The target was a DUF2018 domain-containing protein from Helicobacter, or possibly a single domain of it, and the binder was a 90-residue miniprotein.

Target sequence: MEILEGDPIGRWEEIVFAANKGIVSRELQRLIEYIAICEILIEDERLEEKLQKVLKALQYDERIKELVRKNKNDIVIASMANILSQNE

Starting binder: SSEAVRKIAEFLERNPGSADAMAEALAEDAEFGKNFRLERIPGIPNVVKATVTADGQPFDVYLADSPKRPRVDVIIAFDGEPAGEFRVEI

Computed backbone of the complex, before any changes:
């Protein structure tokens, strides 16, 4: 077992740079497709103004900052696990 | 704490299986199963996220089935920060 320390995005980058190009390509494509789907839903549900309010709130609202941080880290850690599971 | 991470890791190493089987074992444990949650990761069907209790604190355990090997890759996180990473051979 390896004890991890430090920034989740930094550890994710290390895993990405060490992984097979095919694995990385598929993961990047998966993330882009997920963003594309989210953008379609934002438009369909007419959430553009709400999204802009959240983006602005990231500059000063500690609750929003913390929610976004945790969600970002969740996405990153799941991506790390997905990449690692595909390694030989 | 690193002790809590070690406890979860040792438990999983003693209970090898698929990601789903290991999550079930965690859910059934008297300590780890307190306030247990299981979530699927959107777009990644081979990865599940189990939230467990260790030493009175919540930990997130990401369990990823390998598509080609009898192996699960595990990442343990605390408060959104990765704290441990290892593999369990089946």
């Amino acid at each position: 077992m390896e004890i991890l320390e430090g920034d989740p995005i930094g550890r994710w980058e290390e895993i990405v740079f060490a992984a097979n190009k095919g694995i990385v390509s598929r993961e990047l494509q998966r993330l882009i497709e997920y963003i594309a789907i989210c953008e379609i839903l934002i438009e369909d549900e007419r959430l553009e103004e709400k999204l802009q309010k959240v983006l602005k709130a990231l500059q000063y609202d500690e609750r929003i900052k913390e929610l976004v941080r945790k969600n970002k880290n969740d996405i990153v850690i799941a991506s790390m696990a997905n990449i690692l599971s595909q390694n030989e | 704490s690193s002790e809590a991470v070690r406890k979860i890791a040792e438990f999983l190493e003693r209970n090898p299986g698929s990601a789903d089987a290991m999550a079930e074992a965690l859910a059934e444990d008297a300590e780890f199963g307190k306030n247990f949650r299981l979530e699927r990761i959107p777009g990644i069907p081979n990865v599940v996220k189990a939230t467990v209790t260790a030493d009175g604190q919540p930990f997130d355990v990401y369990l990823a089935d390998s598509p080609k090997r009898p192996r699960v890759d595990v990442i343990i996180a605390f408060d959104g920060e990765p704290a441990g990473e290892f593999r369990v051979e089946i």

The site ran along the target's helical residues between E66 and Q86. It also took in the N-terminal loop (M1 to D7), helical residues including P8, R11 and R30, and the N87–E88 tail. All structures here, and all verdicts on whether a mutation helped, hurt or made no difference, came from computation rather than experiment. Each mutant was built on, and compared with, the incumbent: the best design up to that point.

## Mutant 1: E85D+F86I

E85D+F86I left predicted binding about the same, so the starting design remained the incumbent. On the binder's fifth strand, E85 had paired backbones with target E2 and formed a salt bridge with target R11. The shorter aspartate did neither, though it touched target E2 and L4. Isoleucine lost F86's contact with target M1. These contacts appeared dispensable here.

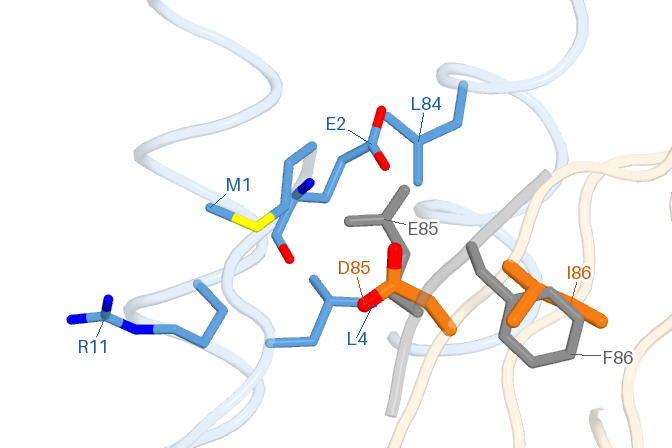
E85D+F86I beside target M1, E2, L4, R11 and L84, with old side chains in gray, new ones in orange and target residues in blue. Throughout, dashed lines are the polar contacts of just the one model drawn; some don't hold up in repeat predictions, and the text doesn't count them.

## Mutant 2: N46D+A83V

With N46D+A83V, the modelled interface was essentially unchanged, and neither mutation was kept. The binder's loop residue N46 gave up its hydrogen bond to target S85. On the fifth strand, valine only grazed the target's N-terminal loop, where A83 had paired backbones with target L4.

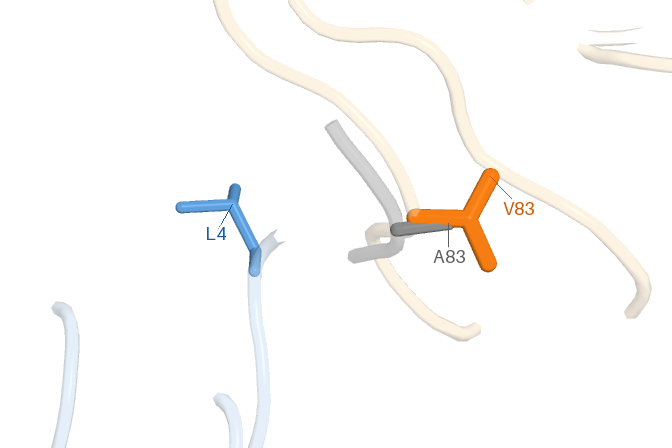
A83V next to target L4.

## Mutant 3: K49Y+Y62F

K49Y+Y62F was predicted to bind far more weakly and was dropped. From neighboring binder strands, K49 had formed a salt bridge with target D74 and Y62 had hydrogen-bonded to it. Tyrosine 49 hardly reached that aspartate, while phenylalanine 62 lay against it with no hydroxyl to offer. The binder's own D60 also came close. A carboxylate stripped of its partners and facing a like charge was a plausible cause.

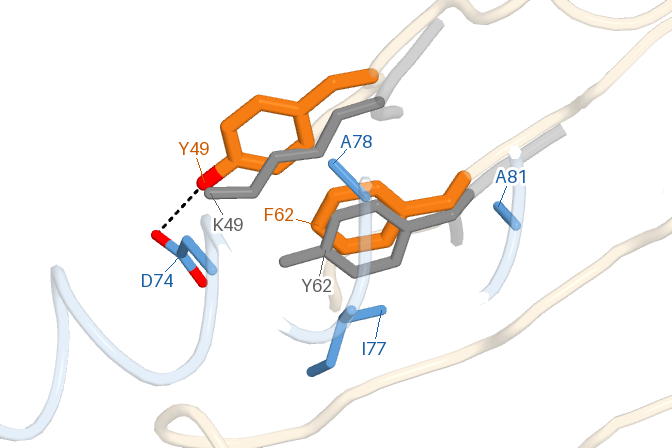
K49Y+Y62F around target D74, I77, A78 and A81.

## Mutant 4: I41Y

I41Y improved the modelled interface and became the incumbent. Isoleucine, in a binder loop, had rested on target A78. Tyrosine preserved that contact, extended onto target D74 and hydrogen-bonded to it. The side chain seemed well matched to this spot, offering a ring for the small nonpolar alanine and a hydroxyl for the acid a helical turn away.

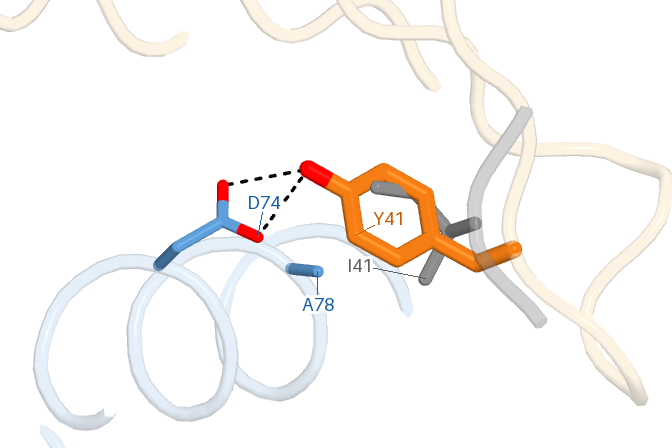
I41Y with target D74 and A78.

## Mutant 5: R71D+E81I

R71D+E81I badly underperformed in silico and was discarded. R71, on the binder's fourth strand, had hydrogen-bonded to the backbone of target L84, S85 and N87. Aspartate, a poor partner for backbone carbonyls, made no lasting contact. Isoleucine could not reproduce E81's salt bridge to target R69 or its hydrogen bond to target N73. The binder shifted, and either mutation could have been responsible.

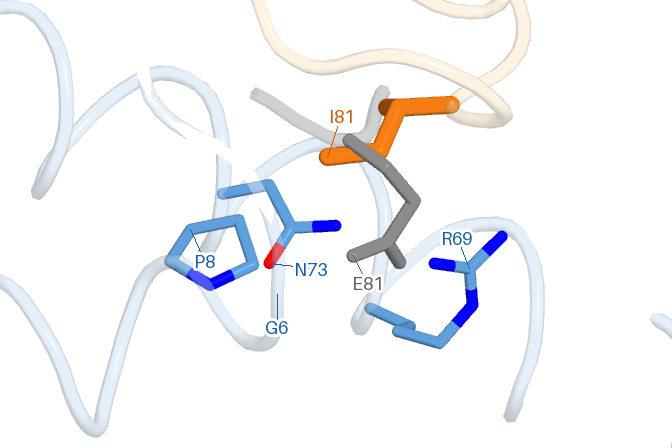
E81I near target G6, P8, R69 and N73.

## Mutant 6: R6E

R6E made no real difference to predicted binding, and the incumbent stood. Arginine on the binder's first helix had only brushed target M1, whereas glutamate settled against it. Charge seemed to matter little at this position.

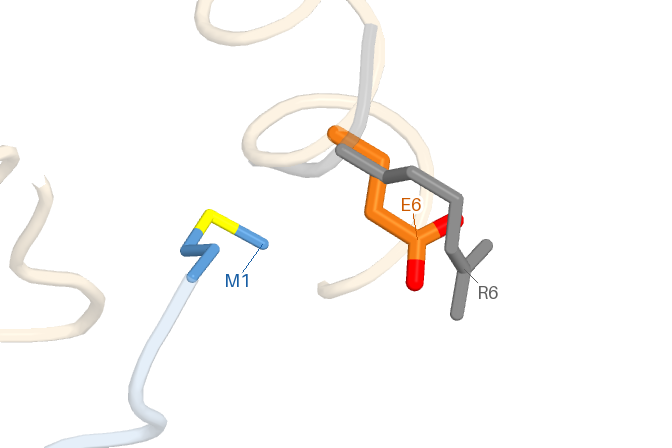
R6E beside target M1.

## Mutant 7: S66D+D73E

S66D+D73E performed on a par with the incumbent in silico and was not adopted. In a binder loop, aspartate 66 still touched target S85 but lost the serine's hydrogen bond to its backbone. On the fourth strand, glutamate 73 lay on target L84 and S85 as the aspartate had. New hydrogen bonds from binder R87 to the target's C-terminal backbone may have offset the loss.

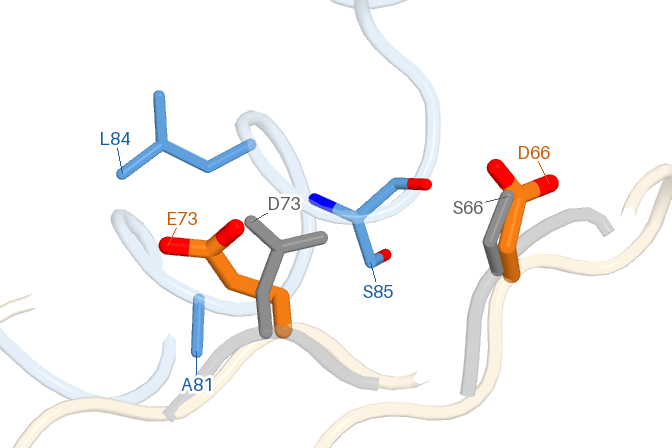
S66D+D73E facing target A81, L84 and S85.

## Mutant 8: D79F+F86M

Under D79F+F86M the modelled interaction got much weaker, and the pair was rejected. The binder's loop residue D79 had formed a salt bridge with target K70 and a backbone hydrogen bond to target R69. The mutant docked differently, with phenylalanine 79 among target L4, P8, I77 and M80, and methionine 86 away from target M1. Exchanging a charge pair for an aromatic ring may have favored the move to this nonpolar patch.

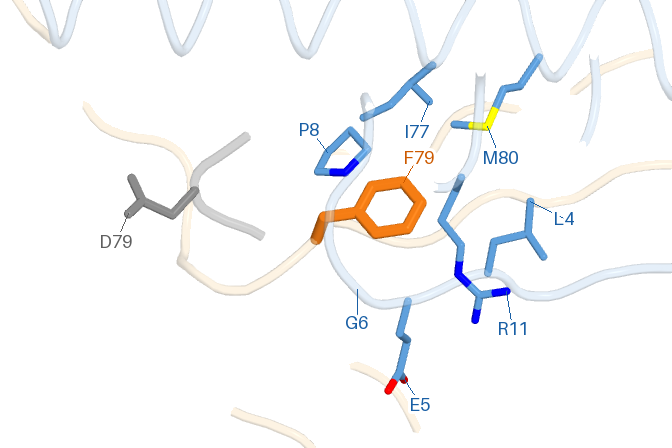
D79F with target L4, P8, I77 and M80 among the residues drawn, and the old binder laid onto the new pose.

## Mutant 9: G84R+F86M

Predicted binding held steady with G84R+F86M, which was not carried forward. On the binder's fifth strand, arginine 84 reached target M1, where glycine had only skimmed the N-terminal loop. Methionine 86 lost the phenylalanine's contact with that same target residue. Since F86M was tolerated here, D79F became the likelier culprit in mutant 8.

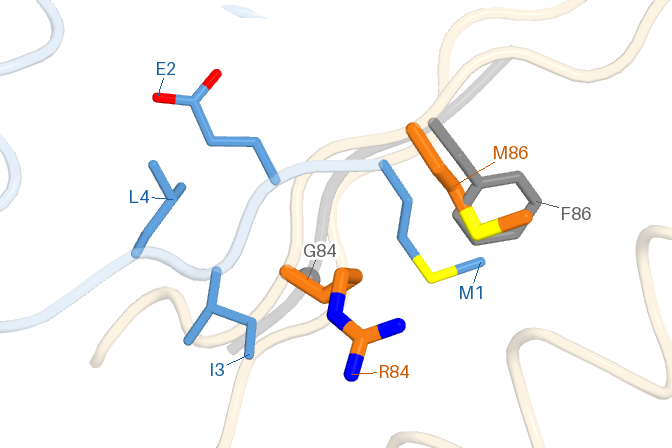
G84R+F86M alongside target M1, E2, I3 and L4.

## Mutant 10: K68H+R71Q

K68H+R71Q roughly tied in silico, leaving the incumbent in place. The binder's loop residue K68 traded its salt bridge with target E88 for a histidine hydrogen bond to the backbone of target Q86. Glutamine 71 lost the arginine's backbone bonds, but binder R69 gained one to target E88. Other residues could apparently stand in for R71.

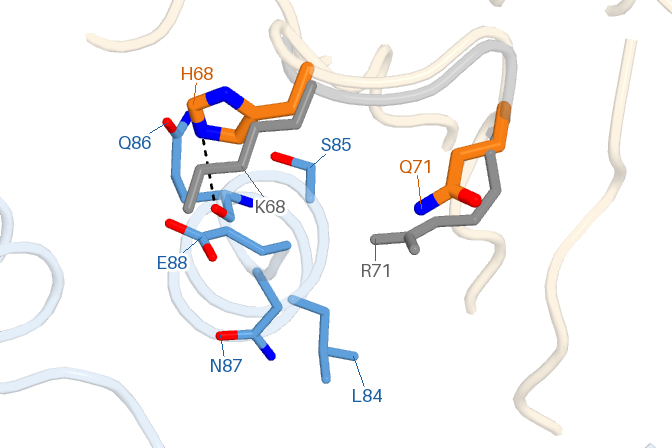
K68H+R71Q by target L84, S85, Q86, N87 and E88.

## Mutant 11: V47L+G80S

V47L+G80S was predicted to bind more tightly and took over as the incumbent, with Y41 retained. On the binder's second strand, leucine sat on target A78, where valine had contacted target A81 and N82. In a loop, serine 80 kept glycine's backbone hydrogen bond to target N73 and added contact with target K70, although binder D79 lost its salt bridge to that lysine. A closer fit along the helix might explain the gain, but neither mutation was tested alone.

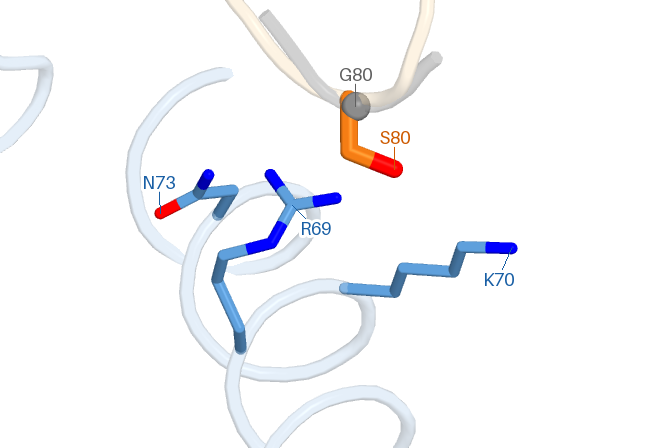
G80S with target R69, K70 and N73.

## Mutant 12: L47A+D73P

The modelled interface deteriorated sharply with L47A+D73P, and both were dropped. Alanine 47 no longer reached target A78 and scarcely met target A81. Proline 73 lost the aspartate's contacts with target L84 and S85, and the binder shifted. Proline lacks the amide hydrogen used in strand pairing, so a distorted binder sheet was as plausible a cause as the lost packing.

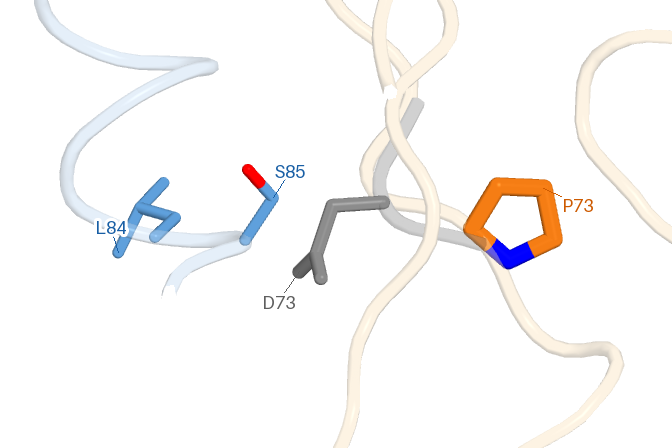
D73P opposite target L84 and S85.

## Mutant 13: Y41L+K49Y

Y41L+K49Y fell far behind the incumbent in silico and was set aside. Leucine 41 could not hydrogen-bond to target D74, and tyrosine 49 lost the lysine's salt bridge to it. Binder Y62 let go of that aspartate too, and a new bond to it from binder S80 evidently did not compensate. As in mutant 3, a large predicted loss accompanied the dismantling of this polar cluster.

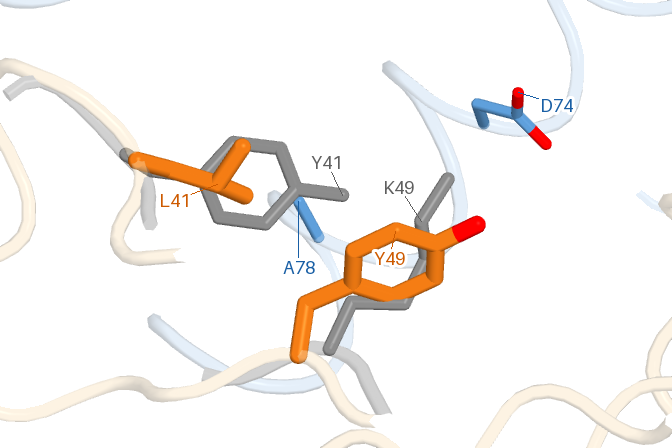
Y41L+K49Y around target D74 and A78.

## Mutant 14: R6F

R6F had no appreciable effect on the modelled interaction and was not kept. Phenylalanine on the binder's first helix lay against target M1, which arginine had hardly met. A ring suits methionine chemically, but the end of a chain is often mobile, which may be why basic, acidic and aromatic residues fared alike.

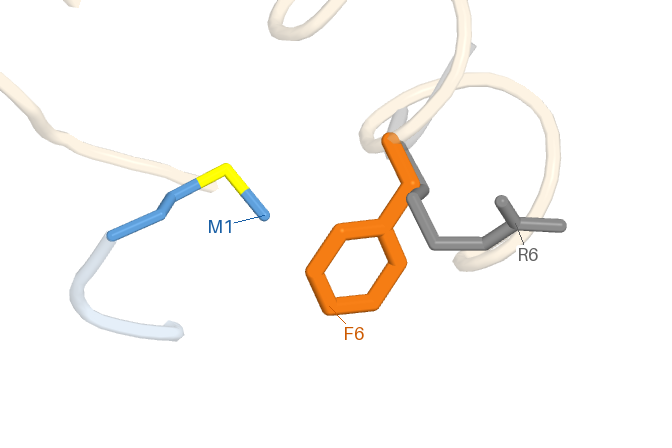
R6F beside target M1.

## Mutant 15: L47F

L47F was predicted to bind more weakly, so leucine stayed. The ring covered target A81 as well as A78, but hydrogen bonds were lost from binder N46 to target S85 and from binder R71 to the backbone of target E88. Phenylalanine may have been too bulky for this space, disturbing contacts around it.

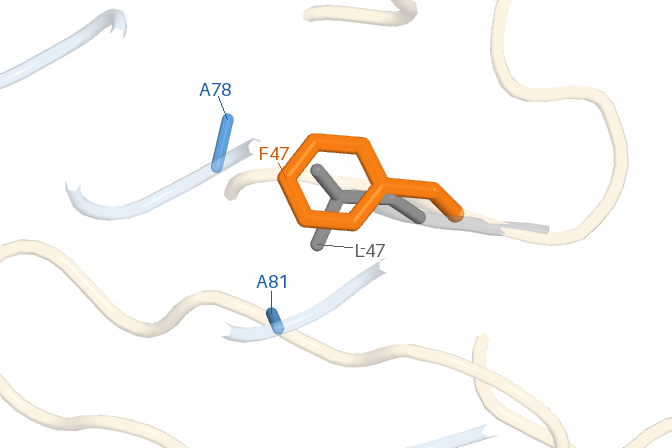
L47F over target A78 and A81.

## Mutant 16: D65L+R69M

D65L+R69M greatly weakened the modelled interaction and was rejected. D65, on the binder's third strand, had only grazed target S85, while the binder's loop residue R69 had formed a salt bridge with target E88. Neither nonpolar replacement held any contact. The binder shifted, and its S66 and P67 came away from target S85 and Q86. The lost charge pair or a reshaped loop could have been to blame.

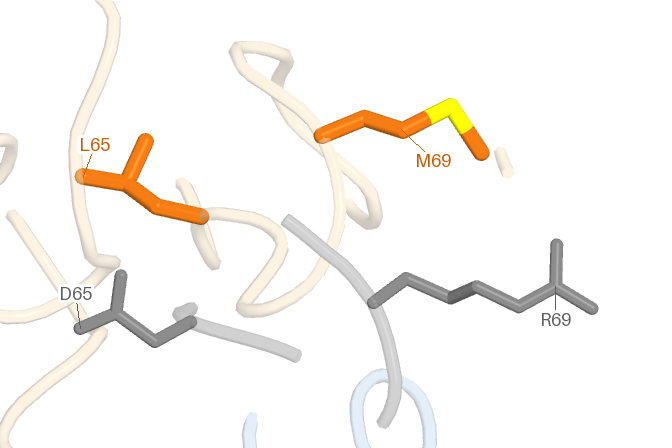
D65L+R69M with the old binder laid onto the new pose and no target residue close enough to be drawn.

## Mutant 17: S66Q+R71Q

S66Q+R71Q underperformed by a wide margin in silico, and the incumbent stayed. Glutamine 66 lost the serine's hydrogen bond to the backbone of target S85, glutamine 71 lost the arginine's bonds to the target's C-terminal backbone, and the binder shifted. Each position had tolerated a change in another pairing, so losing both holds together may have been the problem.

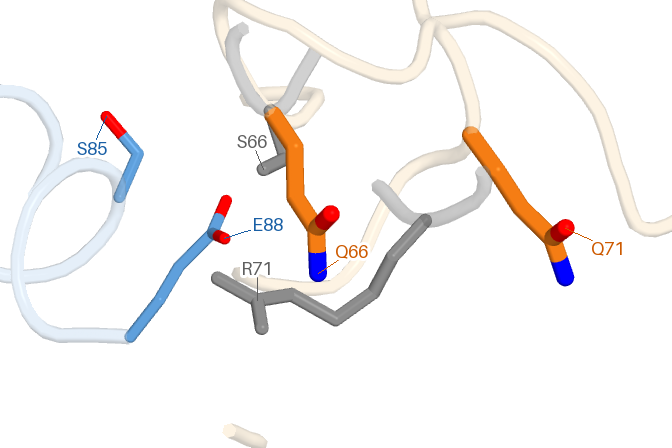
S66Q+R71Q near target S85 and E88, with the old binder laid onto the new pose.

## Mutant 18: P67L+P82L

P67L+P82L outperformed the incumbent in silico and replaced it. On the binder's fifth strand, P82 had touched target P8 and I77. Leucine kept both, reached target L4, R11 and M80, and made a backbone hydrogen bond with target G6. In the loop, P67 had rested on target Q86, whereas leucine bonded backbone to backbone with target S85 as binder S66 lost its bond there. Replacing proline frees an amide hydrogen, which may have helped at both positions, though their contributions were not separated.

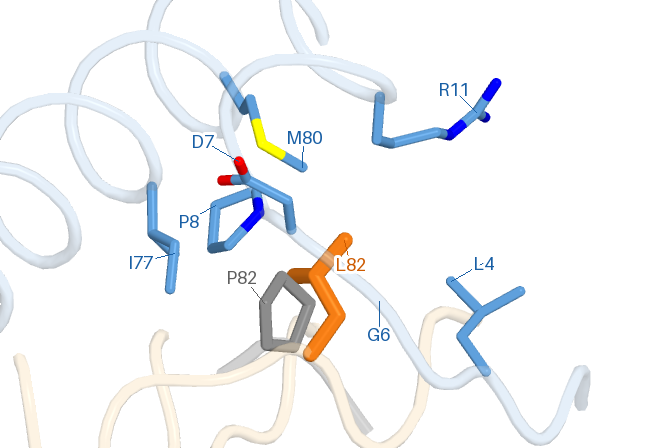
P82L among target L4, G6, D7, P8, R11, I77 and M80.

## What the predictions favor

The best design combined I41Y+V47L+P67L+G80S+P82L. It was predicted to bind far more tightly than the starting design, with a confidently modelled interface.

Final binder: SSEAVRKIAEFLERNPGSADAMAEALAEDAEFGKNFRLERYPGIPNLVKATVTADGQPFDVYLADSLKRPRVDVIIAFDSELAGEFRVEI

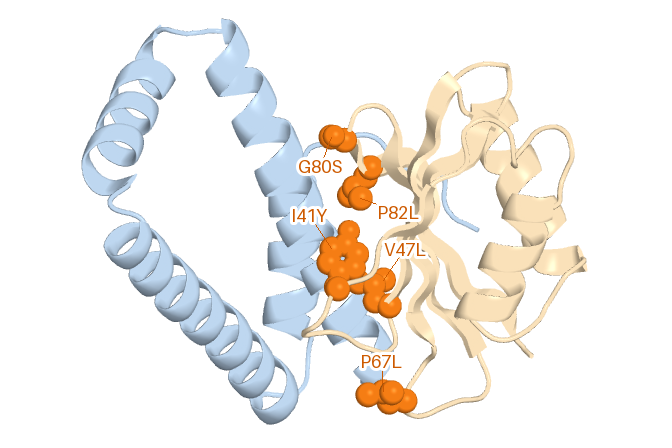
The whole final complex, with the target in pale blue, the binder in pale orange and side chains that differ from the start as orange spheres.

Most clearly, the predictions favored surrounding target D74 with polar partners: lysine at binder position 49 and tyrosines at 41 and 62. They also favored moderately sized aliphatic side chains on the nonpolar surface, with binder L47 over target A78 and A81, and binder L82 in the patch formed by target L4, P8, I77 and M80.

At the flanks, the preferred models kept acidic binder residues 79 and 81 near target R69, with a small serine between them. Basic binder residues 68, 69 and 71 faced the target's acidic tail, and leucine at binder position 67 bonded through its backbone to target S85. Binder positions 6 and 84 to 86, by the target's N-terminus, were forgiving.

The predictions argued against stripping target D74 of its partners and against phenylalanine at binder position 47. With less certainty, because these mutations came in pairs, they also disfavored proline at binder position 73, nonpolar replacements for the binder's flanking charges, and giving up the hydrogen bonds of binder S66 and R71 together.